Designing a minibinder against a CarD-like/TRCF domain

The target was a CarD-like/TRCF domain from Eubacteriales, and the binder was a helical miniprotein of 77 residues.

Target sequence: MFRIGEHVMYRNIGICEVEAIGKIGFSSDKEKEYYTLRPLCATNNSRFYVPVGASASMRNIISRQEAYRYLAELESMQTKPFCAAKQTQLTAHYDELLTKYDVTDHLILFKELCQKEKKIKEDGKKFGQRESVYKNQVEKLLIDEFAYALDETPGASKERLYKALITC

Starting binder sequence: GPLPELSDEEFEQYLRLVLEVSREGDADEKDEFLFNAKANYSIRQLERAIRELEREGGDPKYVAKFRERLREKRAAQ

Modelled complex:
């Protein structure tokens, strides 16, 4: 159960503030209550609505201790670039990791894509545009959450994440 | 204040969730995403979501709810 003013991680969208909790007039189910979530990084006046009781959509932001533990995990985890004959097989793999809303799965995806990018560039080839979109999305989710958890700038968190990758 | 409106980037991220939920989501998850589509999607975004749901073989009953919302928004214009 989240309270008004709390910050949460909402699916693969990002950090949101719980702005309101209550019934919403345009809902077809007038008795149903929703969290109204305000994305912190939105440039628009967008909002997301989550039924109270659909807790799988929302989670706590990781703690400072968890952030340091995850950085160590990123450094030590064993991953390989994912290769598949069809584009649909590639996107199915990346979507599975991205949409579990789990920091470990996001770290795996991030490391896999960074390793693949490095290998493709060493082979004199261009990293695929769709894979760049996945990398940029998971990178931003990780940077924003770690910056929040460690109370530092996004730039500082980006440095930490990439430093953990260098040891591979 | 003003009605919420998704940016192109927010829409693409959310559409990916809609497509996943259409395949593997429970009733509460489907309701969440339908409600957010009702609240946030423009006519063009609804048209795009319906096309993608049909292309991916989405649940026809779920797609029909998006079509109903599209009809509502068109009628209100």
């Amino acid at each position: 159960m989240f309270r008004i003013g709390e910050h949460v991680m909402y699916r693969n969208i990002g950090i949101c503030e719980v702005e309101a909790i209550g019934k919403i007039g345009f809902s077809s189910d007038k008795e149903k209550e929703y969290y109204t979530l305000r994305p912190l990084c939105a440039t628009n006046n967008s909002r997301f609505y989550v039924p109270v009781g659909a807790s799988a959509s929302m989670r706590n932001i990781i703690s400072r201790q968890e952030a340091y533990r995850y950085l160590a995990e990123l450094e030590s985890m064993q991953t390989k670039p994912f290769c598949a004959a069809k584009q649909t097989q590639l996107t199915a793999h990346y979507d599975e990791l991205l949409t579990k809303y789990d920091v470990t799965d996001h770290l795996i995806l991030f490391k896999e894509l960074c390793q693949k990018e490095k290998k493709i560039k060493e082979d004199g080839k261009k990293f695929g545009q769709r894979e760049s979109v996945y990398k940029n999305q998971v990178e931003k989710l990780l940077i924003d959450e770690f910056a929040y958890a460690l109370d530092e700038t996004p730039g500082a968190s980006k440095e930490r994440l990439y430093k953990a990758l260098i040891t591979c | 204040g003003p009605l919420p409106e998704l940016s192109d980037e927010e829409f693409e991220q959310y559409l990916r969730l809609v497509l996943e939920v259409s395949r593997e989501g429970d009733a509460d998850e489907k309701d969440e995403f339908l409600f957010n589509a009702k609240a946030n999607y423009s006519i063009r975004q609804l048209e795009r979501a319906i096309r993608e749901l049909e292309r991916e073989g989405g649940d026809p009953k779920y797609v029909a709810k998006f079509r109903e919302r599209l009809r509502e928004k068109r009628a209100a214009q």

The target's site combined strand residues such as Tyr10, Phe48 and Tyr49, loop residues such as Arg11, Asn12 and Phe26, and a helical patch including Asp95, Gln137 and Leu141. The starting binder laid its first helix between the target's Tyr10 and that patch, and its second across the strands and neighboring loops. All structures and outcomes described here were computed, and none was tested by experiment.

Each candidate carried replacements in the binder and was compared with the current lead, initially the starting design.

1. The candidate with proline 2 to histidine and lysine 38 to histidine was predicted to bind more weakly than the current lead. Position 2, in the opening loop, made no lasting contact either way. In the second helix, His38 leaned on target Phe26, where lysine had held no steady contact. The contacts did not explain the loss.

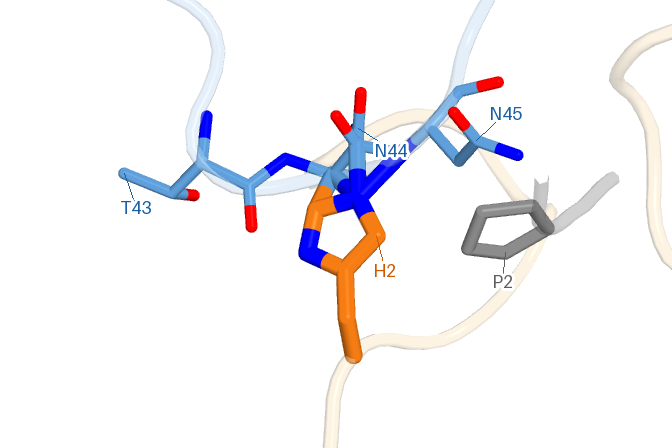
Proline 2 to histidine near target Thr43, Asn44 and Asn45, with the old binder overlaid on the new pose, the old side chain gray, the new one orange and target residues blue. Throughout, dashed lines are the polar contacts of just the one model drawn; the discussion ignores those that don't recur across predictions.

2. For leucine 6 to methionine with arginine 16 to glutamate, predicted affinity declined. Leu6 had rested on target Phe48, whereas methionine only grazed target Asn44 and Ser46. In the first helix, Arg16 had formed a salt bridge with target Asp95 and a hydrogen bond with target Gln137. Glutamate kept neither, and the binder shifted, pulling its Tyr14 off target Tyr10. An acid probably suited the neighborhood of an aspartate poorly, though either replacement could have contributed.

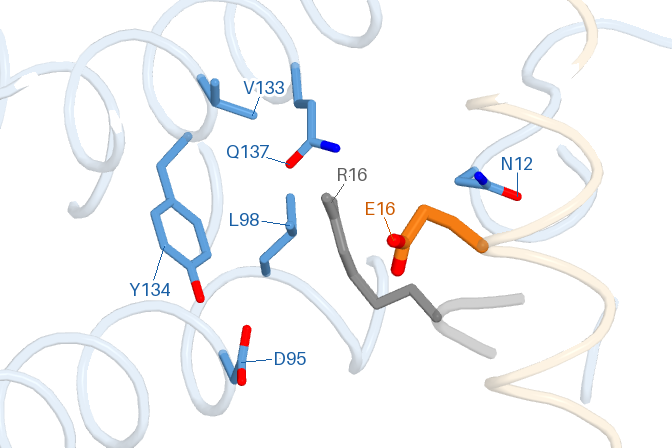
Arginine 16 to glutamate, with target Asn12, Asp95 and Gln137.

3. Binding was modelled for serine 7 to arginine with glutamate 29 to tyrosine, and the result was near parity with the current lead. Both positions only brushed the target, before and after. The pose shifted, giving up the contact between binder Leu6 and target Phe48 while binder Gln13 gained hydrogen bonds to target Asn12. Such gains may have offset the losses, and the lead stayed unchanged.

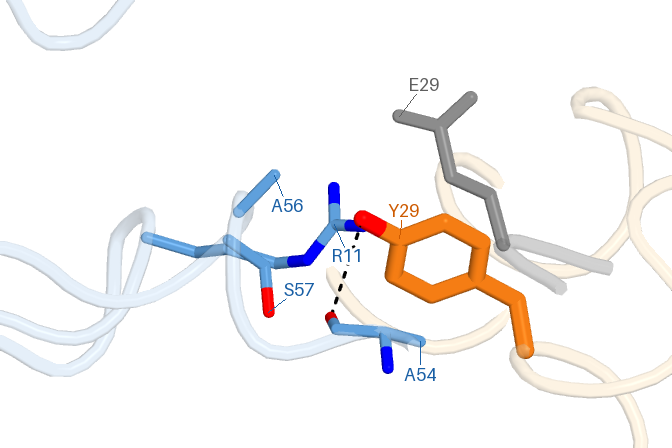
Glutamate 29 to tyrosine, with target Arg11, Ala54 and Ser57.

4. Carrying glutamate 32 to phenylalanine and phenylalanine 35 to asparagine, the binder was expected to attach less firmly. Both sat in the second helix. Glu32 had paired with the charge of target Arg11 and hydrogen-bonded to target Tyr10 and Ser57, bonds that a phenyl ring could not supply. Phe35 had nestled among target Ile24, Phe26, Ser27, Tyr34 and Tyr49, whereas asparagine offered only a hydrogen bond to that Tyr34. Each replacement plausibly mismatched its surroundings.

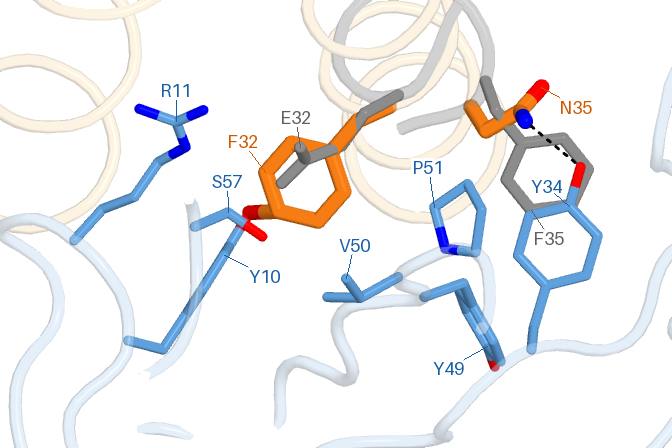
Glutamate 32 to phenylalanine and phenylalanine 35 to asparagine, with target Tyr10, Arg11, Tyr34 and Tyr49.

5. The candidate with proline 4 to valine and arginine 16 to histidine was predicted to bind about as well as the current lead, which it did not displace. Val4 settled against target Asn44 and Asn45, where proline had made only glancing contact. His16 exchanged the salt bridge to target Asp95 for a hydrogen bond and lay against target Tyr134. Set beside the glutamate result, this suggested that a hydrogen-bond donor might suffice there.

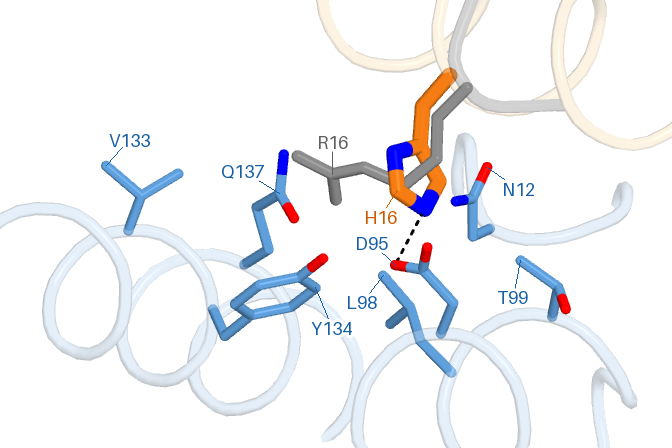
Arginine 16 to histidine, with target Asp95, Tyr134 and Gln137.

6. For aspartate 28 to tryptophan with asparagine 36 to phenylalanine, computed affinity held roughly steady, and the lead was retained. Trp28 gave up a faint contact with target Lys32. Asn36 had lain on target Phe48 and Tyr49 and hydrogen-bonded to the latter's backbone, while phenylalanine met target Phe26 in a shifted pose. The new aromatic contact may have compensated.

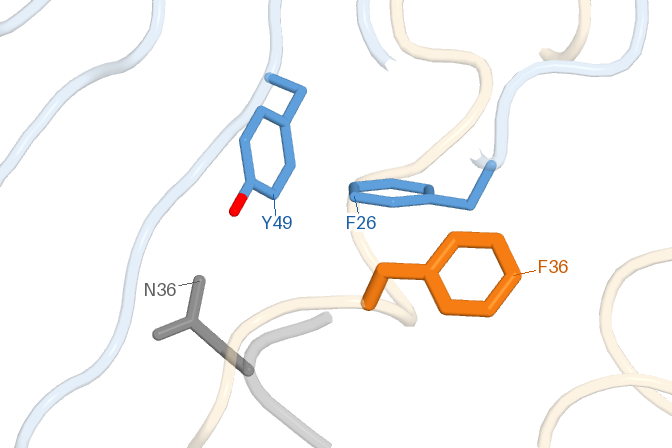
Asparagine 36 to phenylalanine near target Phe26 and Tyr49, with the old binder overlaid on the new pose.

7. Binding was modelled for phenylalanine 33 to glutamine with phenylalanine 35 to methionine, and the result was a large loss. Phe33 had lain against target Arg11, and Phe35 in the largely hydrophobic patch around target Phe26. The candidate could not be placed reliably, so its contacts were unknown. Removing both rings may have left the second helix poorly anchored.

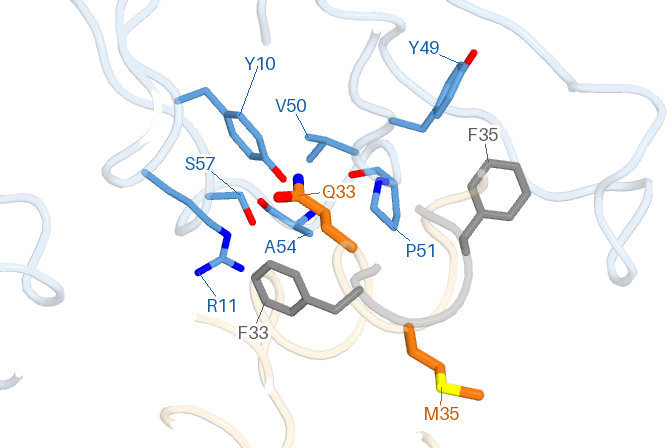
Phenylalanine 33 to glutamine and phenylalanine 35 to methionine near target Arg11 and Tyr49, with the candidate overlaid on the earlier design's pose.

8. Carrying glutamine 13 to methionine and phenylalanine 35 to leucine, the binder was expected to attach more firmly. In the first helix, Gln13 had only skimmed the target, whereas methionine packed against target Asn12, Gln137 and Leu141, probably burying more nonpolar surface. Leu35 kept the same neighbors as phenylalanine, although binder Glu10 lost its hydrogen bond to target Ser46. Neither replacement could be credited alone, and both were carried forward in the new lead.

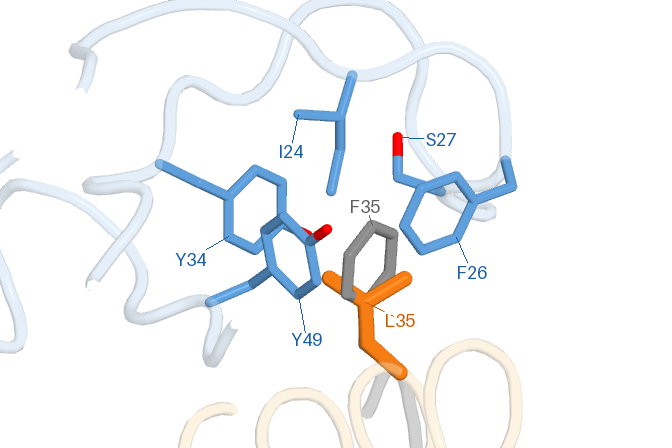
Phenylalanine 35 to leucine, with target Ile24, Phe26, Ser27, Tyr34 and Tyr49.

9. The candidate with leucine 17 to arginine and leucine 35 to phenylalanine was predicted to bind far more weakly than the current lead. Leu17 had rested against target Arg11, Asn12 and Thr99, and arginine brought a positive charge close to that Arg11. Phe35 resumed the contacts it had in the starting design. Charge repulsion was therefore the likelier cause, though it was not tested separately.

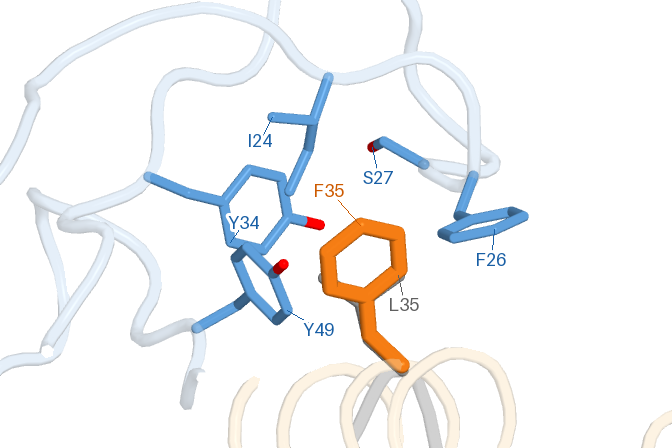
Leucine 35 to phenylalanine, with target Ile24, Phe26, Tyr34 and Tyr49.

10. For aspartate 31 to serine with glutamate 32 to isoleucine, predicted affinity fell. The binder adopted a different pose, in which Ser31, replacing a marginal contact with target Lys32, reached target Phe48 and the backbone of target Tyr49. Ile32 had no lasting partner. Losing the glutamate's salt bridge and hydrogen bonds may have let the helix move.

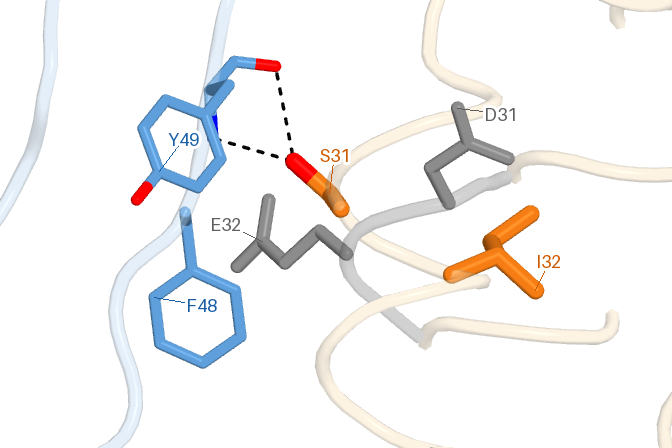
Aspartate 31 to serine and glutamate 32 to isoleucine near target Phe48 and Tyr49, with the old binder overlaid on the new pose.

11. Binding was modelled for phenylalanine 33 to valine with asparagine 36 to serine, and the result was a steep drop from the current lead. Val33 no longer reached target Arg11. Ser36 still touched target Phe48 but lost the hydrogen bond to the backbone of target Tyr49. The pose slid, separating binder Met13 from target Asn12. Both new side chains were probably too short to preserve the fit.

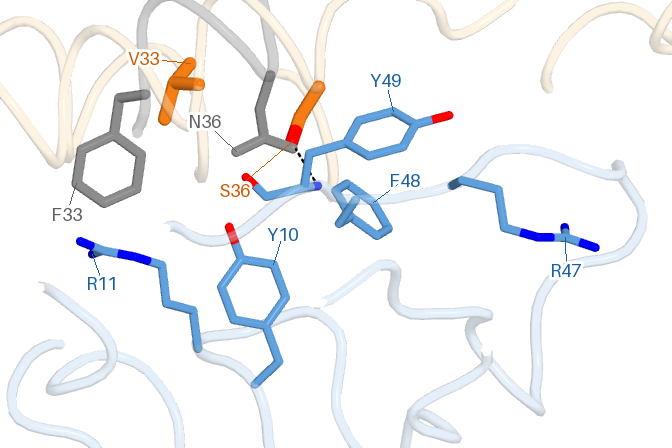
Phenylalanine 33 to valine and asparagine 36 to serine, with target Arg11, Phe48 and Tyr49.

12. Carrying alanine 39 to tyrosine and asparagine 40 to valine, the binder was expected to attach much less firmly. Late in the second helix, Ala39 had fitted against target Phe26 and Tyr49. Tyrosine touched that Phe26 and hydrogen-bonded to its backbone but lost the other contact. Valine could not reproduce the hydrogen bond from Asn40 to the backbone of target Arg47. Crowding, the missing bond or both may have been responsible.

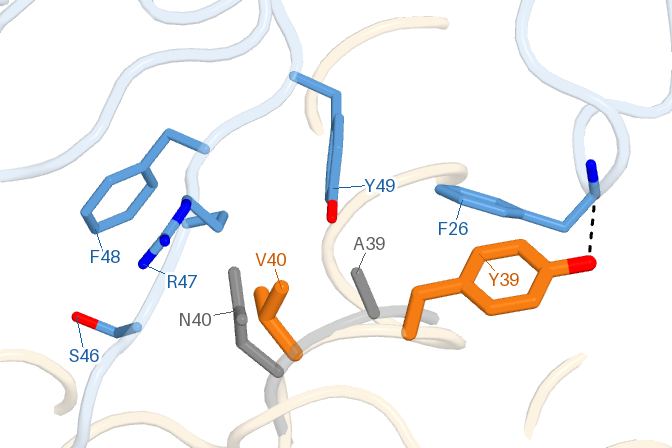
Alanine 39 to tyrosine and asparagine 40 to valine, with target Phe26, Arg47 and Tyr49.

13. The candidate with glutamate 12 to arginine and methionine 13 to glutamine was predicted to bind on a par with the current lead, which was kept. Arg12 lost a slight contact with target Gln137. Gln13 gave up methionine's packing on target Asn12 and Leu141 but hydrogen-bonded to target Gln137. Position 13 thus seemed to accept a polar alternative, at least alongside Arg12.

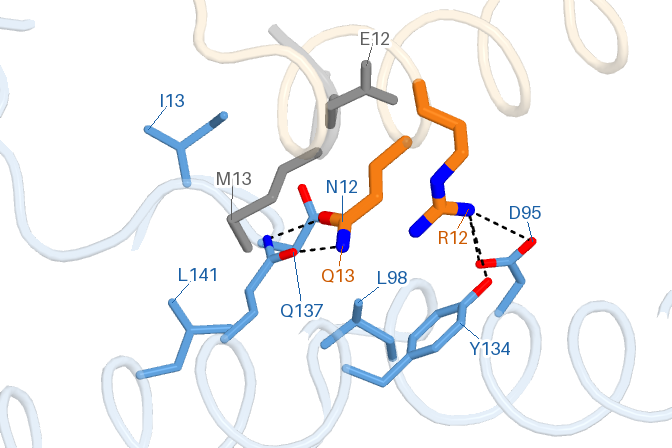
Glutamate 12 to arginine and methionine 13 to glutamine, with target Asn12, Gln137 and Leu141.

14. For aspartate 28 to proline with glutamate 32 to tyrosine, computed affinity declined sharply. In the lead, Asp28 had formed a salt bridge with target Lys32, and Glu32 another with target Arg11. No dependable pose emerged for the candidate. Both negative charges were gone, and proline, which lacks a backbone hydrogen-bond donor, may also have disturbed the second helix.

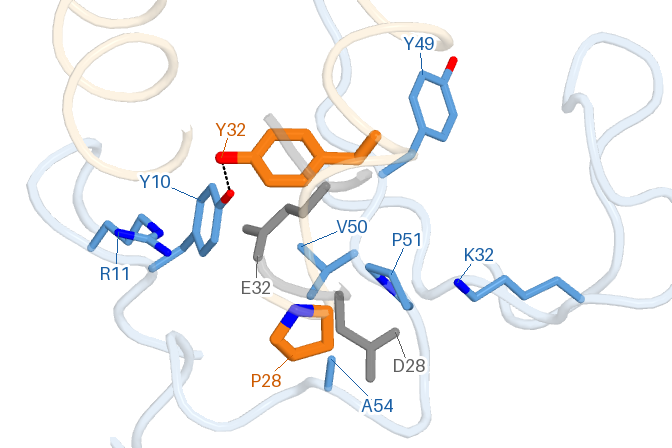
Aspartate 28 to proline and glutamate 32 to tyrosine, with target Tyr10, Arg11 and Lys32.

15. Binding was modelled for methionine 13 to histidine with glutamate 32 to tyrosine, and the result was a large loss. His13 hydrogen-bonded to target Gln137 and the backbone of target Asn12 but left target Leu141. Tyr32 kept a hydrogen bond to target Tyr10 and lay on target Phe48 and Tyr49, without the bonds to target Arg11 and Ser57. Binder Phe33 also came away from that arginine. The recurring losses pointed to a need for the acid at position 32, although it was never replaced alone.

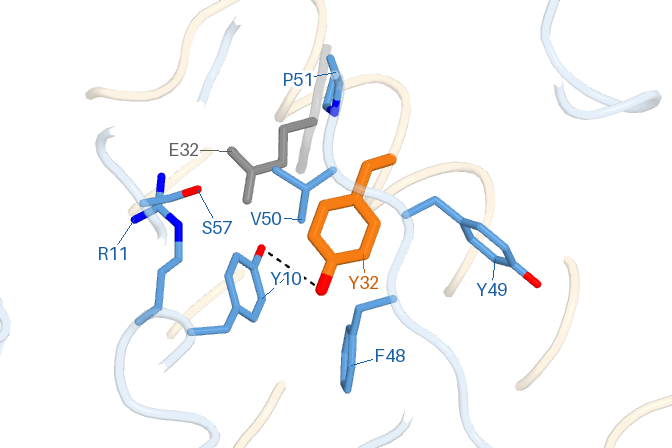
Glutamate 32 to tyrosine, with target Tyr10, Arg11, Phe48 and Tyr49.

16. Carrying aspartate 31 to isoleucine and phenylalanine 33 to tyrosine, the binder was expected to attach far less firmly. It took a different pose, with Tyr33 against target Ser46 instead of target Arg11, and Ile31 without even the aspartate's light contact with target Lys32. The added hydroxyl may have fitted the original site poorly, but the contacts did not reveal which replacement moved the binder.

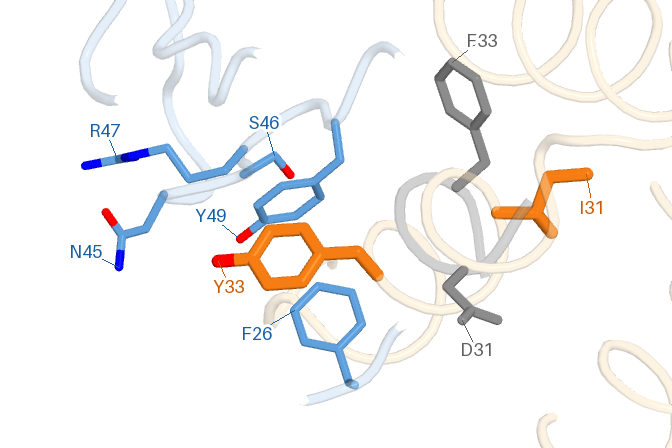
Aspartate 31 to isoleucine and phenylalanine 33 to tyrosine near target Phe26, Ser46 and Tyr49, with the old binder overlaid on the new pose.

17. The candidate with alanine 64 to glutamate and arginine 69 to methionine was predicted to bind more strongly than the current lead. Both positions lay in the fourth helix and had no steady target contact before or after. Binder Glu10 regained its hydrogen bond to target Ser46, but any effect of the replacements was presumably indirect, perhaps through the fold or overall charge. Both were carried forward.

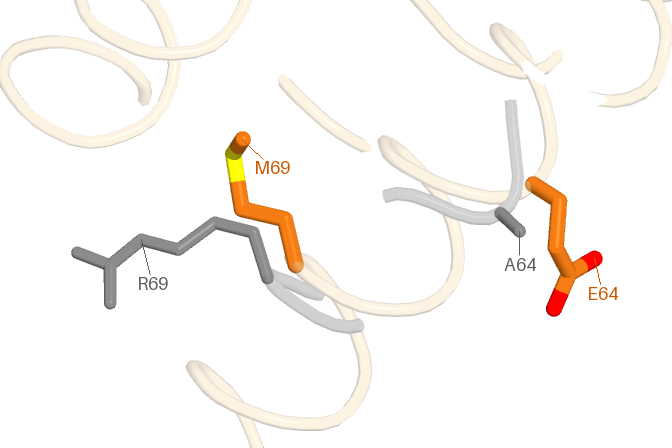
Alanine 64 to glutamate and arginine 69 to methionine, with no target residue near enough to be drawn.

Candidate 17 was the best design overall, differing from the start at Met13, Leu35, Glu64 and Met69. It was predicted to bind far better than the starting design, and its interface was modelled with confidence.

Final binder sequence: GPLPELSDEEFEMYLRLVLEVSREGDADEKDEFLLNAKANYSIRQLERAIRELEREGGDPKYVEKFREMLREKRAAQ

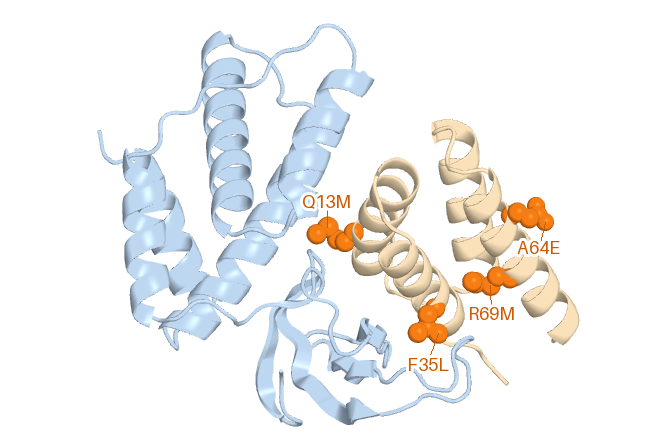
The whole final complex, with the target pale blue, the binder pale orange and the side chains that differ from the start as orange spheres.

Because replacements came in pairs, the preferences at single positions remained inferences. In the binder's second helix, the predictions favored glutamate at 32 for target Arg11, Tyr10 and Ser57, with phenylalanine at 33 against the same arginine. They favored a hydrophobic residue at 35, leucine in the best design, for the patch around target Phe26, and a small one at 39. Asparagines at 36 and 40 suited the target's backbone at Tyr49 and Arg47, though phenylalanine was tolerated at 36 in a shifted pose.

In the first helix, the predictions favored methionine or possibly glutamine at 13 near target Gln137, arginine or histidine at 16 facing target Asp95, and leucine at 17 beside target Arg11. Binder Tyr14, never replaced, and Leu6 covered target Phe48. The changes to avoid, judging by the predictions, were an acid at 16, a positive charge at 17, loss of the acid at 32 or the phenylalanine at 33, a small polar residue at 35 or 36, and a bulky residue at 39 combined with a nonpolar one at 40.